The chemical problem at this site is that opposite charges sit side by side, with hydrophobic side chains among them. A helix and neighbouring strands both mix acidic and basic residues, so a charge that suits one patch may be repelled by the next. The target is a DUF6894 domain-containing protein from Sphingomonas, possibly just one domain of it, and the binder is an antibody Fv. All structures and outcomes here are computed predictions, unverified by measurement.

Target sequence: MPSYHIELRTHDRVWETLDIDRENQTDLRIEVARFVGELLRDHAGKIWEDKDWRVDVTDQSGLILFVMQLFVTDSAAAIPMRR

Starting Fv: VH: QVQLPESGPRLVKPSETLSLTCSVSGESITRRYVAWTWIRQHPGKGLEWIGNIDYSGKTNYSPSLKTRLTISIDTSKNQFYLRLNSATAADTAVYYCARGGGRFFSSENGAKKMDVWGQGTTVTVSS VL: DIVMTQSPLSLPVTPGEPASISCRSSQSLQYSRGVNRLDWYLQKPGQSPQLLIYLASNRASGVPDRFSGSGSGTYFTLKISRVEAEDVGVYYCMQYLQFPPTFGQGTKVEIK

The predicted pose of the binder on its target:
Amino acid sequence: MPSYHIELRTHDRVWETLDIDRENQTDLRIEVARFVGELLRDHAGKIWEDKDWRVDVTDQSGLILFVMQLFVTDSAAAIPMRR
Amino acid sequence: QVQLPESGPRLVKPSETLSLTCSVSGESITRRYVAWTWIRQHPGKGLEWIGNIDYSGKTNYSPSLKTRLTISIDTSKNQFYLRLNSATAADTAVYYCARGGGRFFSSENGAKKMDVWGQGTTVTVSS
Amino acid sequence: DIVMTQSPLSLPVTPGEPASISCRSSQSLQYSRGVNRLDWYLQKPGQSPQLLIYLASNRASGVPDRFSGSGSGTYFTLKISRVEAEDVGVYYCMQYLQFPPTFGQGTKVEIK
């Protein structure tokens, strides 16, 4: 069964990894999405501190197959209220 | 808040089975990407990884204990268990349960980031 | 099995001063570029171990920023920038690159 390596990073620091064994790419993508969902649940405050999570998924040869990114930001309408 | 109290007999006779329970509170034992783990600490020695189990019942066992070791899970009771057959004095230790991360189908073997530990229970194997 | 060797085994410290603990592995713990499968634990007197550093350099939740981890490959360092009395206990490194996971023998940190 093929193995894939997942790295989650913020500003080039890897702070979470996962290896997944799956036969097809559709199941792999769903599983990665579920894993990211679990991280959001467990680290809800961290995403607002980091603002940016990048998830790289690589195969055994080191080839990046796909990337997931999560961005959060304040709206422009909210920024003046900080003053 | 997640807690992992261990329970079971404190004294086990040689050749009998050492049996411990870890009760998981504050979250479901069926949580994905979690490995429910047993660790022990021998008198005057450091920590030894024993094995783990995930919500589906898949296990990883330390090779040194594999022939005597059974780890099981009961999701309806939110508990997982350690059984170590044919106990000897060498099995005297403090036993901890811990929550580890990662999937069992990976090179990580669920051993990373053990971020929640039980309080530990002392088991003595003596006649 | 990967053997983890800690140095020193005993580290008397003065509060307010820096401290450094090293951990050497018998094989590289590097899984990929910038990713080393090495965690640090602290066991305070009478307590269970607690996660301190993961993936060689990431502080666990609630761990003060005076703790830092560094290193790659076969050599890793845990540093405490200013030791406090509450930092006493036994520090363990643990590898999980190769099954079975293995711990170092521990470094006992005490106030002198």

Numbering runs sequentially along each chain. Binder residues carry VH or VL, and residues without a prefix are the target's. At the start, VH Y33 lies between L18 and the helix, flanked by charged contacts from CDR-H1 and CDR-H3, while VL covers the strands. Each trial modifies the current lead, initially this Fv.

Trial 1, VH S56E + VL Y31H + VL L97I, may make the binder more potent than the starting Fv. In CDR-L1, VL H31 keeps the tyrosine's contact with target H5 and adds a hydrogen bond to it, as does the unchanged VL R37. A smaller, polar ring plausibly suits a histidine partner. VH 56 in CDR-H2 and VL 97 in CDR-L3 make no lasting target contact before or after, but their contributions cannot be separated out. All three substitutions are carried forward.

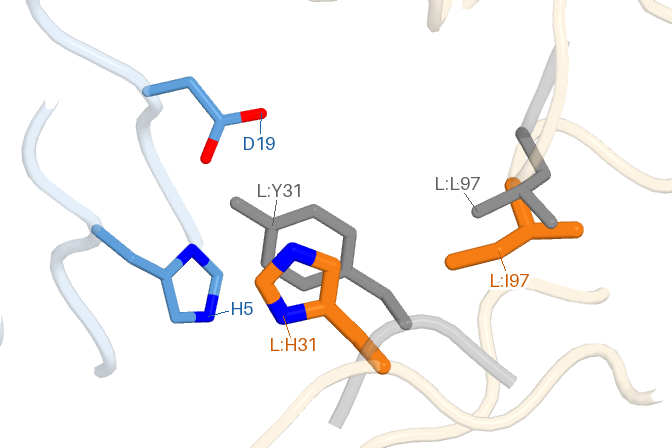
VL Y31H and VL L97I are shown with target H5 and D19, with old side chains in gray, new ones in orange and target residues in blue. These views use one predicted model apiece and draw its polar contacts as dashes; some don't hold up in repeat predictions, and the text doesn't count them.

Trial 2, VH K113R, is flagged as leaving predicted affinity about the same. Either side chain at this CDR-H3 position forms a salt bridge with E16. Elsewhere, VH R103 gains contacts with F35 and D42, and VH F105 a backbone hydrogen bond with D19, yet these bring no clear benefit. The current lead keeps its lysine.

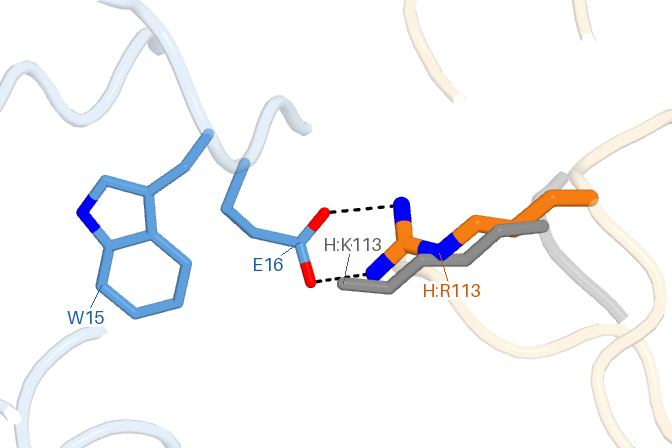
VH K113R is shown with target W15 and E16.

Trial 3 is VH G101R + VH R103G, and its predicted outcome is, in a word, better. The pair relocates an arginine within CDR-H3. VH R103 pairs with E31 but sits near the like charge of R22, whereas VH R101 reaches D42 from a position that had no steady contact. The new VH G103 hydrogen-bonds backbone to backbone with T17 and D19. VH R31 also gains a salt bridge with E38, and VH Y55 a hydrogen bond to R22, although the VL R37 bond to H5 goes. Better charge placement and a closer backbone fit probably contribute together, and both substitutions join the current lead.

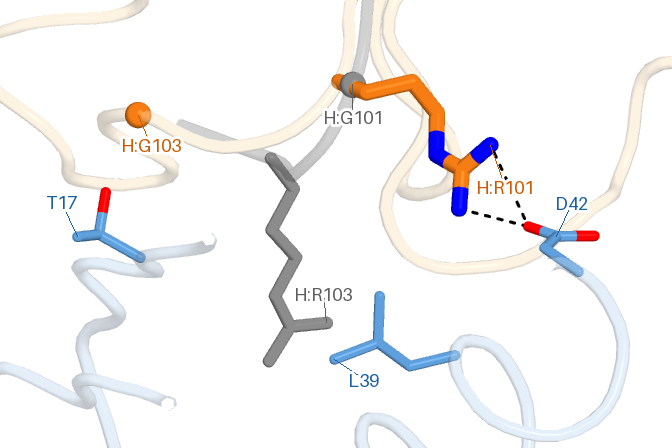
VH R103G and VH G101R are shown with target T17, L39 and D42, the old binder laid onto the new pose.

In trial 4, what VH G103R + VH K113G + VL N58F produces is much weaker predicted binding. The variant cannot be placed on the target with confidence, so only the old contacts offer clues. The substitutions replace the glycine lying along the strand, remove the partner of E16, and take away the CDR-L2 amide that bonds to the V14 backbone beside R13 and W15. Any could be responsible, and none is kept.

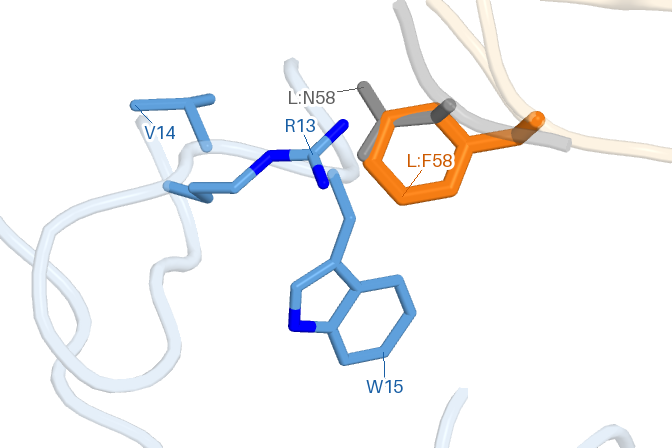
VL N58F is shown with target R13, V14 and W15.

Trial 5, VH K113R again, may render the binder more potent than the current lead. The E16 salt bridge persists and VL V35 gains contact with E7, while VH G103 loses its bond to T17 and VL Y54 its packing against W15. These shifts do not explain the gain. The same substitution is neutral in trial 2, so its value seems to depend on the rearranged CDR-H3. This time it is carried forward.

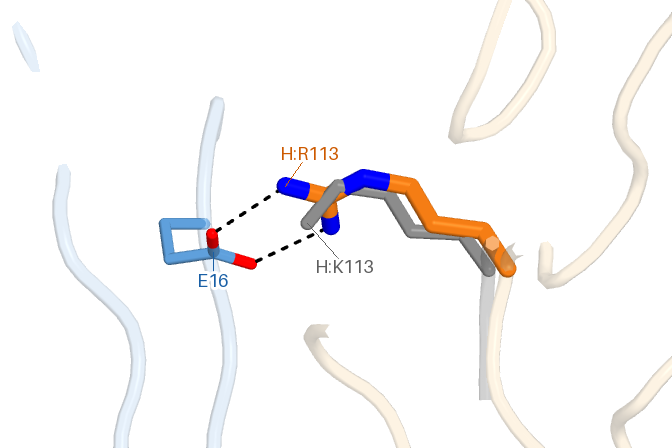
VH K113R is shown with target E16.

Trial 6, VH R101K + VH F105P, is flagged for a predicted loss of affinity. Lysine preserves the D42 salt bridge, but proline gives up the phenylalanine's packing against L18 and its backbone bond with D19. The backbone bonds from VH G103 to D19 and VH S107 to D21 go too, as does the pairing of VH R31 with E38. Proline lacks an amide hydrogen and restricts the backbone, making it the likelier cause. The current lead is unchanged.

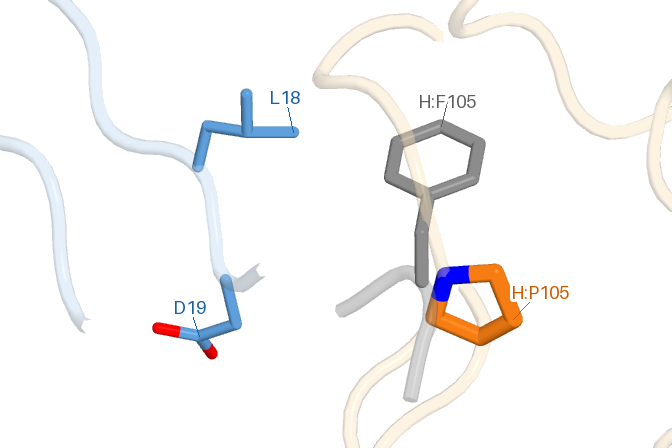
VH F105P is shown with target L18 and D19.

Trial 7, VH G102L + VH S106M, comes out much worse in prediction. The small CDR-H3 residues only graze the target, and their larger replacements do no more, brushing L18 and S3 respectively. Meanwhile VH F105 loses its hold on L18 and D19, and VH S107 its backbone bond to D21. The added bulk seems to displace the loop from the strand, and both substitutions are dropped.

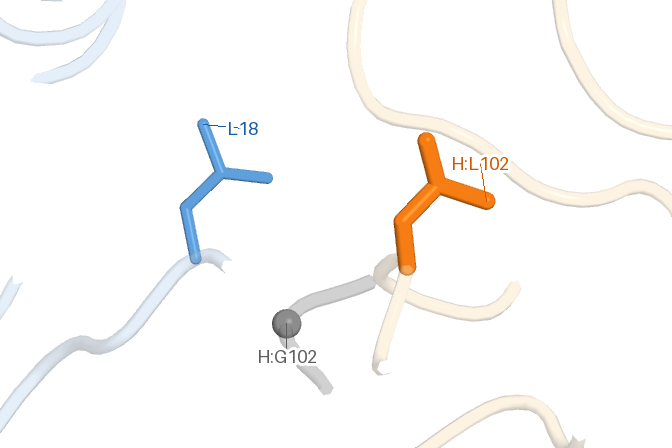
VH G102L is shown with target L18, the old binder laid onto the new pose.

In trial 8, VH E56L + VH S107A + VL N58Y gives far weaker modelled binding, with no reliable placement on the target. In the current lead, VH E56 now forms a salt bridge with R22, VH S107 hydrogen-bonds to D21, and VL N58 to R13 and the V14 backbone. Losing these polar side chains together may be too costly, though the blame cannot be divided. The variant is set aside.

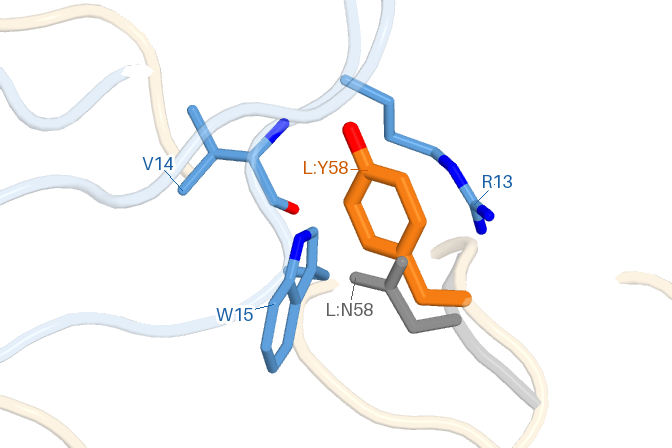
VL N58Y is shown with target R13, V14 and W15, the variant laid onto the earlier design's pose.

Trial 9, VH Y33R, may leave the binder far less potent than the current lead. The CDR-H1 tyrosine nestles among L18, R34, F35 and E38 and hydrogen-bonds to both the side chain and backbone of E31. Arginine still touches L18 and F35 and forms salt bridges with E31 and E38, but VH R31 loses E38, VH E56 loses R22, and VH G103 loses D19. The new charge pairs apparently cannot replace a rigid ring with a well-placed hydroxyl. Tyrosine stays.

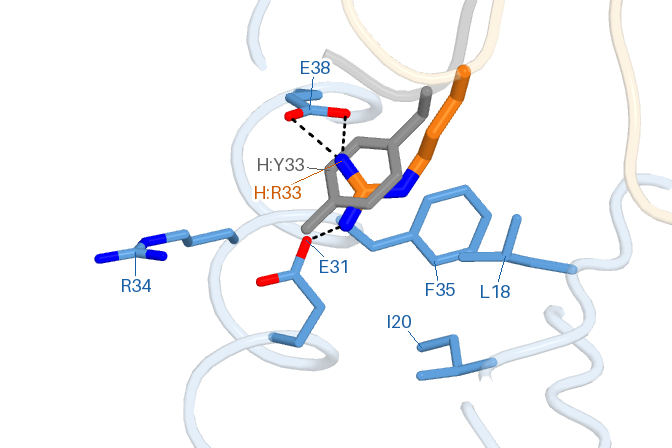
VH Y33R is shown with target L18, I20, E31, R34, F35 and E38.

Trial 10, VH T30S + VH K112S + VL N36Y, is flagged for a predicted gain in affinity. These positions, in CDR-H1, CDR-H3 and CDR-L1, have no steady target contact before or after, VH K112 having already lost its original bonds to E16 and T17. Elsewhere, VH G102 gains a backbone bond to T17 and VH F105 reaches I20, while VL V35 leaves E7. The benefit is presumably indirect, perhaps through loop shape. All three enter the current lead.

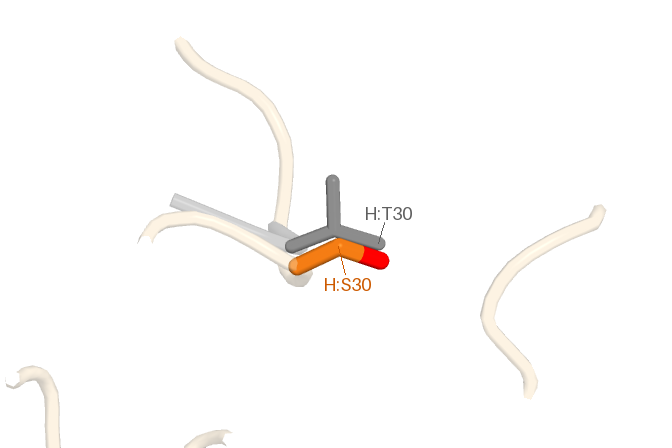
VH T30S is shown, with no target residue close enough to be drawn.

Trial 11, VH Y33D + VH S106R + VL S32G, is predicted to be much worse, and no dependable complex emerges. Aspartate removes the ring and brings a negative charge near E31 and E38. Arginine adds bulk where serine only skims the strands, and glycine removes the CDR-L1 hydroxyl that bonds to E7. Trial 9 makes the missing tyrosine a strong suspect. None is retained.

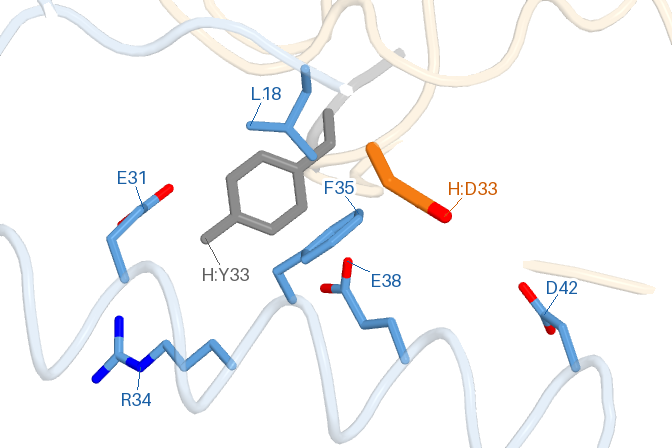
VH Y33D is shown with target L18, E31, R34, F35, E38 and D42.

In trial 12, VH Y33D + VH S106N + VL S57N yields much weaker predicted binding, again without a trustworthy arrangement. The accompanying substitutions look milder, and VL S57 in CDR-L2 holds R13 through its backbone, which asparagine could in principle preserve. Suspicion therefore grows on the shared aspartate, although both trials also alter VH S106. The current lead stands.

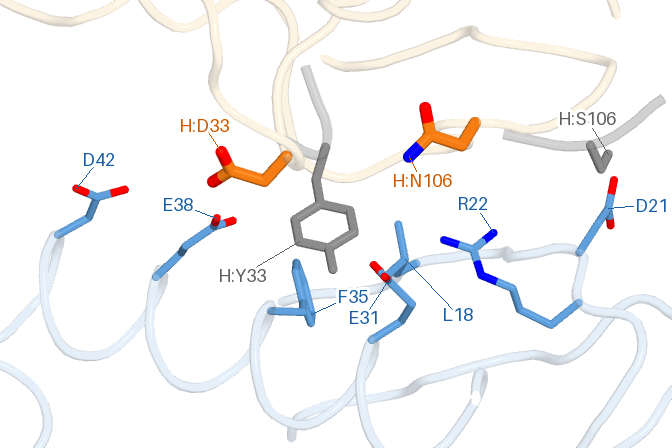
VH Y33D and VH S106N are shown with target L18, D21, R22, E31, F35, E38 and D42.

Trial 13, VH G102Y + VL H31N + VL R37E, may make the binder less potent than the current lead. VH Y102 trades the backbone bond to T17 for packing against E16, F35 and L39, so a large residue can fit here, though VH F105 loses I20. In CDR-L1, VL N31 gives up the histidine's bond to D19 and only grazes H5, while VL E37 loses the arginine's bonds to T17 and D19. Reversing the charge opposite D19 plausibly outweighs the new packing. All three are discarded.

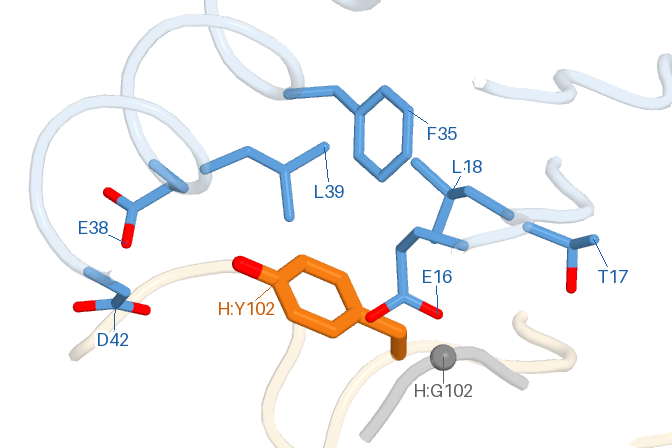
VH G102Y is shown with target E16, T17, L18, F35, E38, L39 and D42.

Trial 14, VH G103R + VH S107T, is flagged for a large predicted loss of affinity. Arginine keeps the backbone bond with D19 but finds no salt bridge, and threonine loses the backbone bond to D21. VH Y55 also lets go of R22, and VL H31 of D19. As in trial 4, restoring this arginine alongside VH R101 may crowd the loop, though neither trial isolates it. The pair is not adopted.

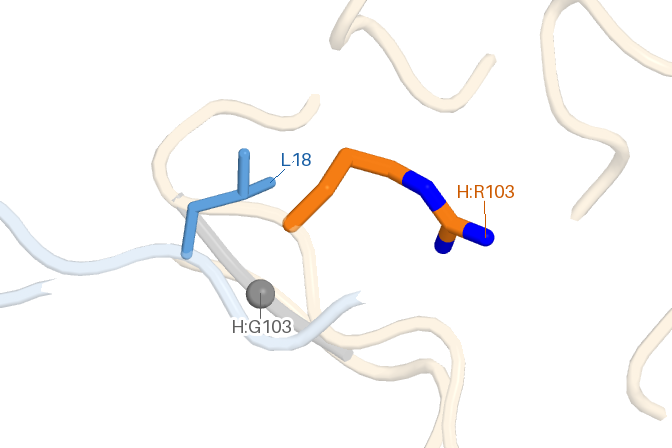
VH G103R is shown with target L18.

Trial 15, VH S107T + VH R113L + VL V35I, can be summed up as worse in prediction. Threonine bonds to D21 this time, and isoleucine in CDR-L1 extends the V14 contact to E7. Leucine, however, cannot pair with E16. VH R101 switches from D42 to E16, and VH R31 loses E38, suggesting that one missing charge can disturb contacts on the helix as well. The current lead is retained.

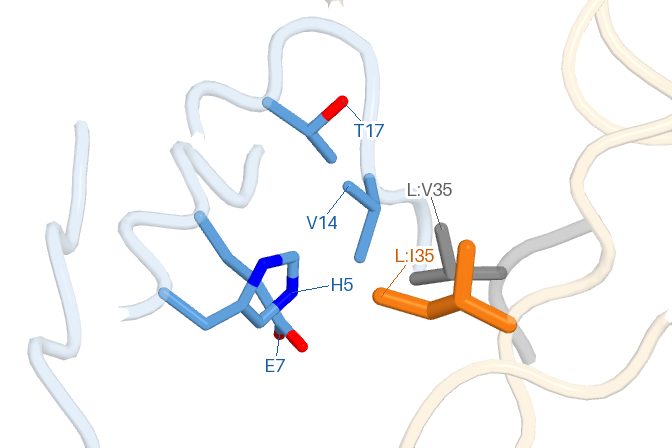
VL V35I is shown with target H5, E7, V14 and T17.

In trial 16, what VH R31N produces is far weaker predicted binding. The CDR-H1 arginine pairs with E38 and D42 despite the nearby R41, whereas the short, neutral asparagine only brushes E38. VH Y55 and VH E56 also lose R22, and VL S57 loses R13, suggesting that this arginine helps position the whole Fv. It stays in place.

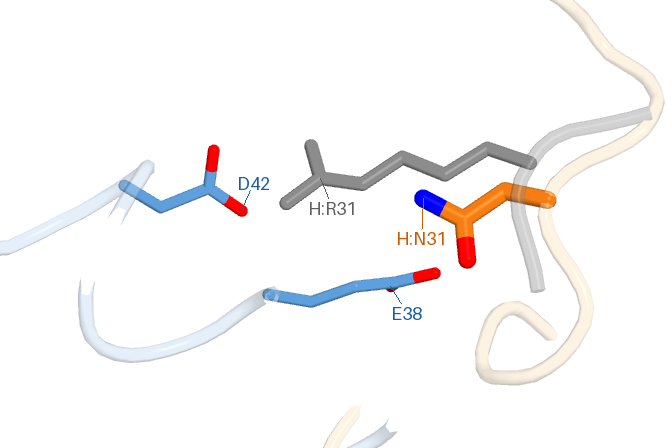
VH R31N is shown with target E38 and D42.

The best design overall comes from trial 10. It carries T30S + S56E + G101R + R103G + K112S + K113R in VH and Y31H + N36Y + L97I in VL. Its interface is modelled with confidence, and it is predicted to bind far better than the start.

Final Fv: VH: QVQLPESGPRLVKPSETLSLTCSVSGESISRRYVAWTWIRQHPGKGLEWIGNIDYEGKTNYSPSLKTRLTISIDTSKNQFYLRLNSATAADTAVYYCARGRGGFFSSENGASRMDVWGQGTTVTVSS VL: DIVMTQSPLSLPVTPGEPASISCRSSQSLQHSRGVYRLDWYLQKPGQSPQLLIYLASNRASGVPDRFSGSGSGTYFTLKISRVEAEDVGVYYCMQYIQFPPTFGQGTKVEIK

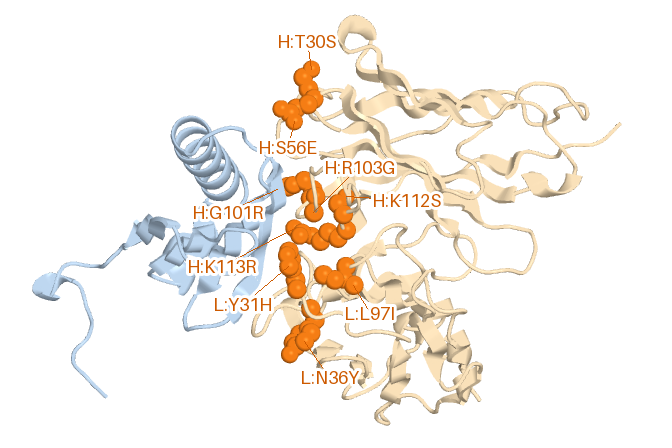
The whole final complex is shown with the target in pale blue, the binder in pale orange and side chains that differ from the start as orange spheres.

The predictions favor a tyrosine between the target's strand and helix, with long positive side chains reaching the acids around it. VH Y33 and VH R31 have the clearest support, since replacing either alone is very costly. VH R101 serves D42 and VH R113 serves E16, while VH Y55 and VH E56 offer a hydroxyl and an acid to R22.

Along T17 to D21, they favor a CDR-H3 that bonds through its backbone, with glycines at VH 102 and 103, phenylalanine at VH 105 against L18 and I20, and serines at VH 106 and 107. In VL, they favor H31 and R37 facing D19, with the small polar S32 at E7 and N58 at R13 and V14. These preferences are less certain because they rest on combined substitutions.

On the same predictions, avoid a charged residue at VH 33, proline or extra bulk in the strand-binding stretch of CDR-H3, an acid opposite D19, and uncharged replacements for the arginines facing E16, E38 and D42. A new contact is of little use if the surrounding ones are lost to make it.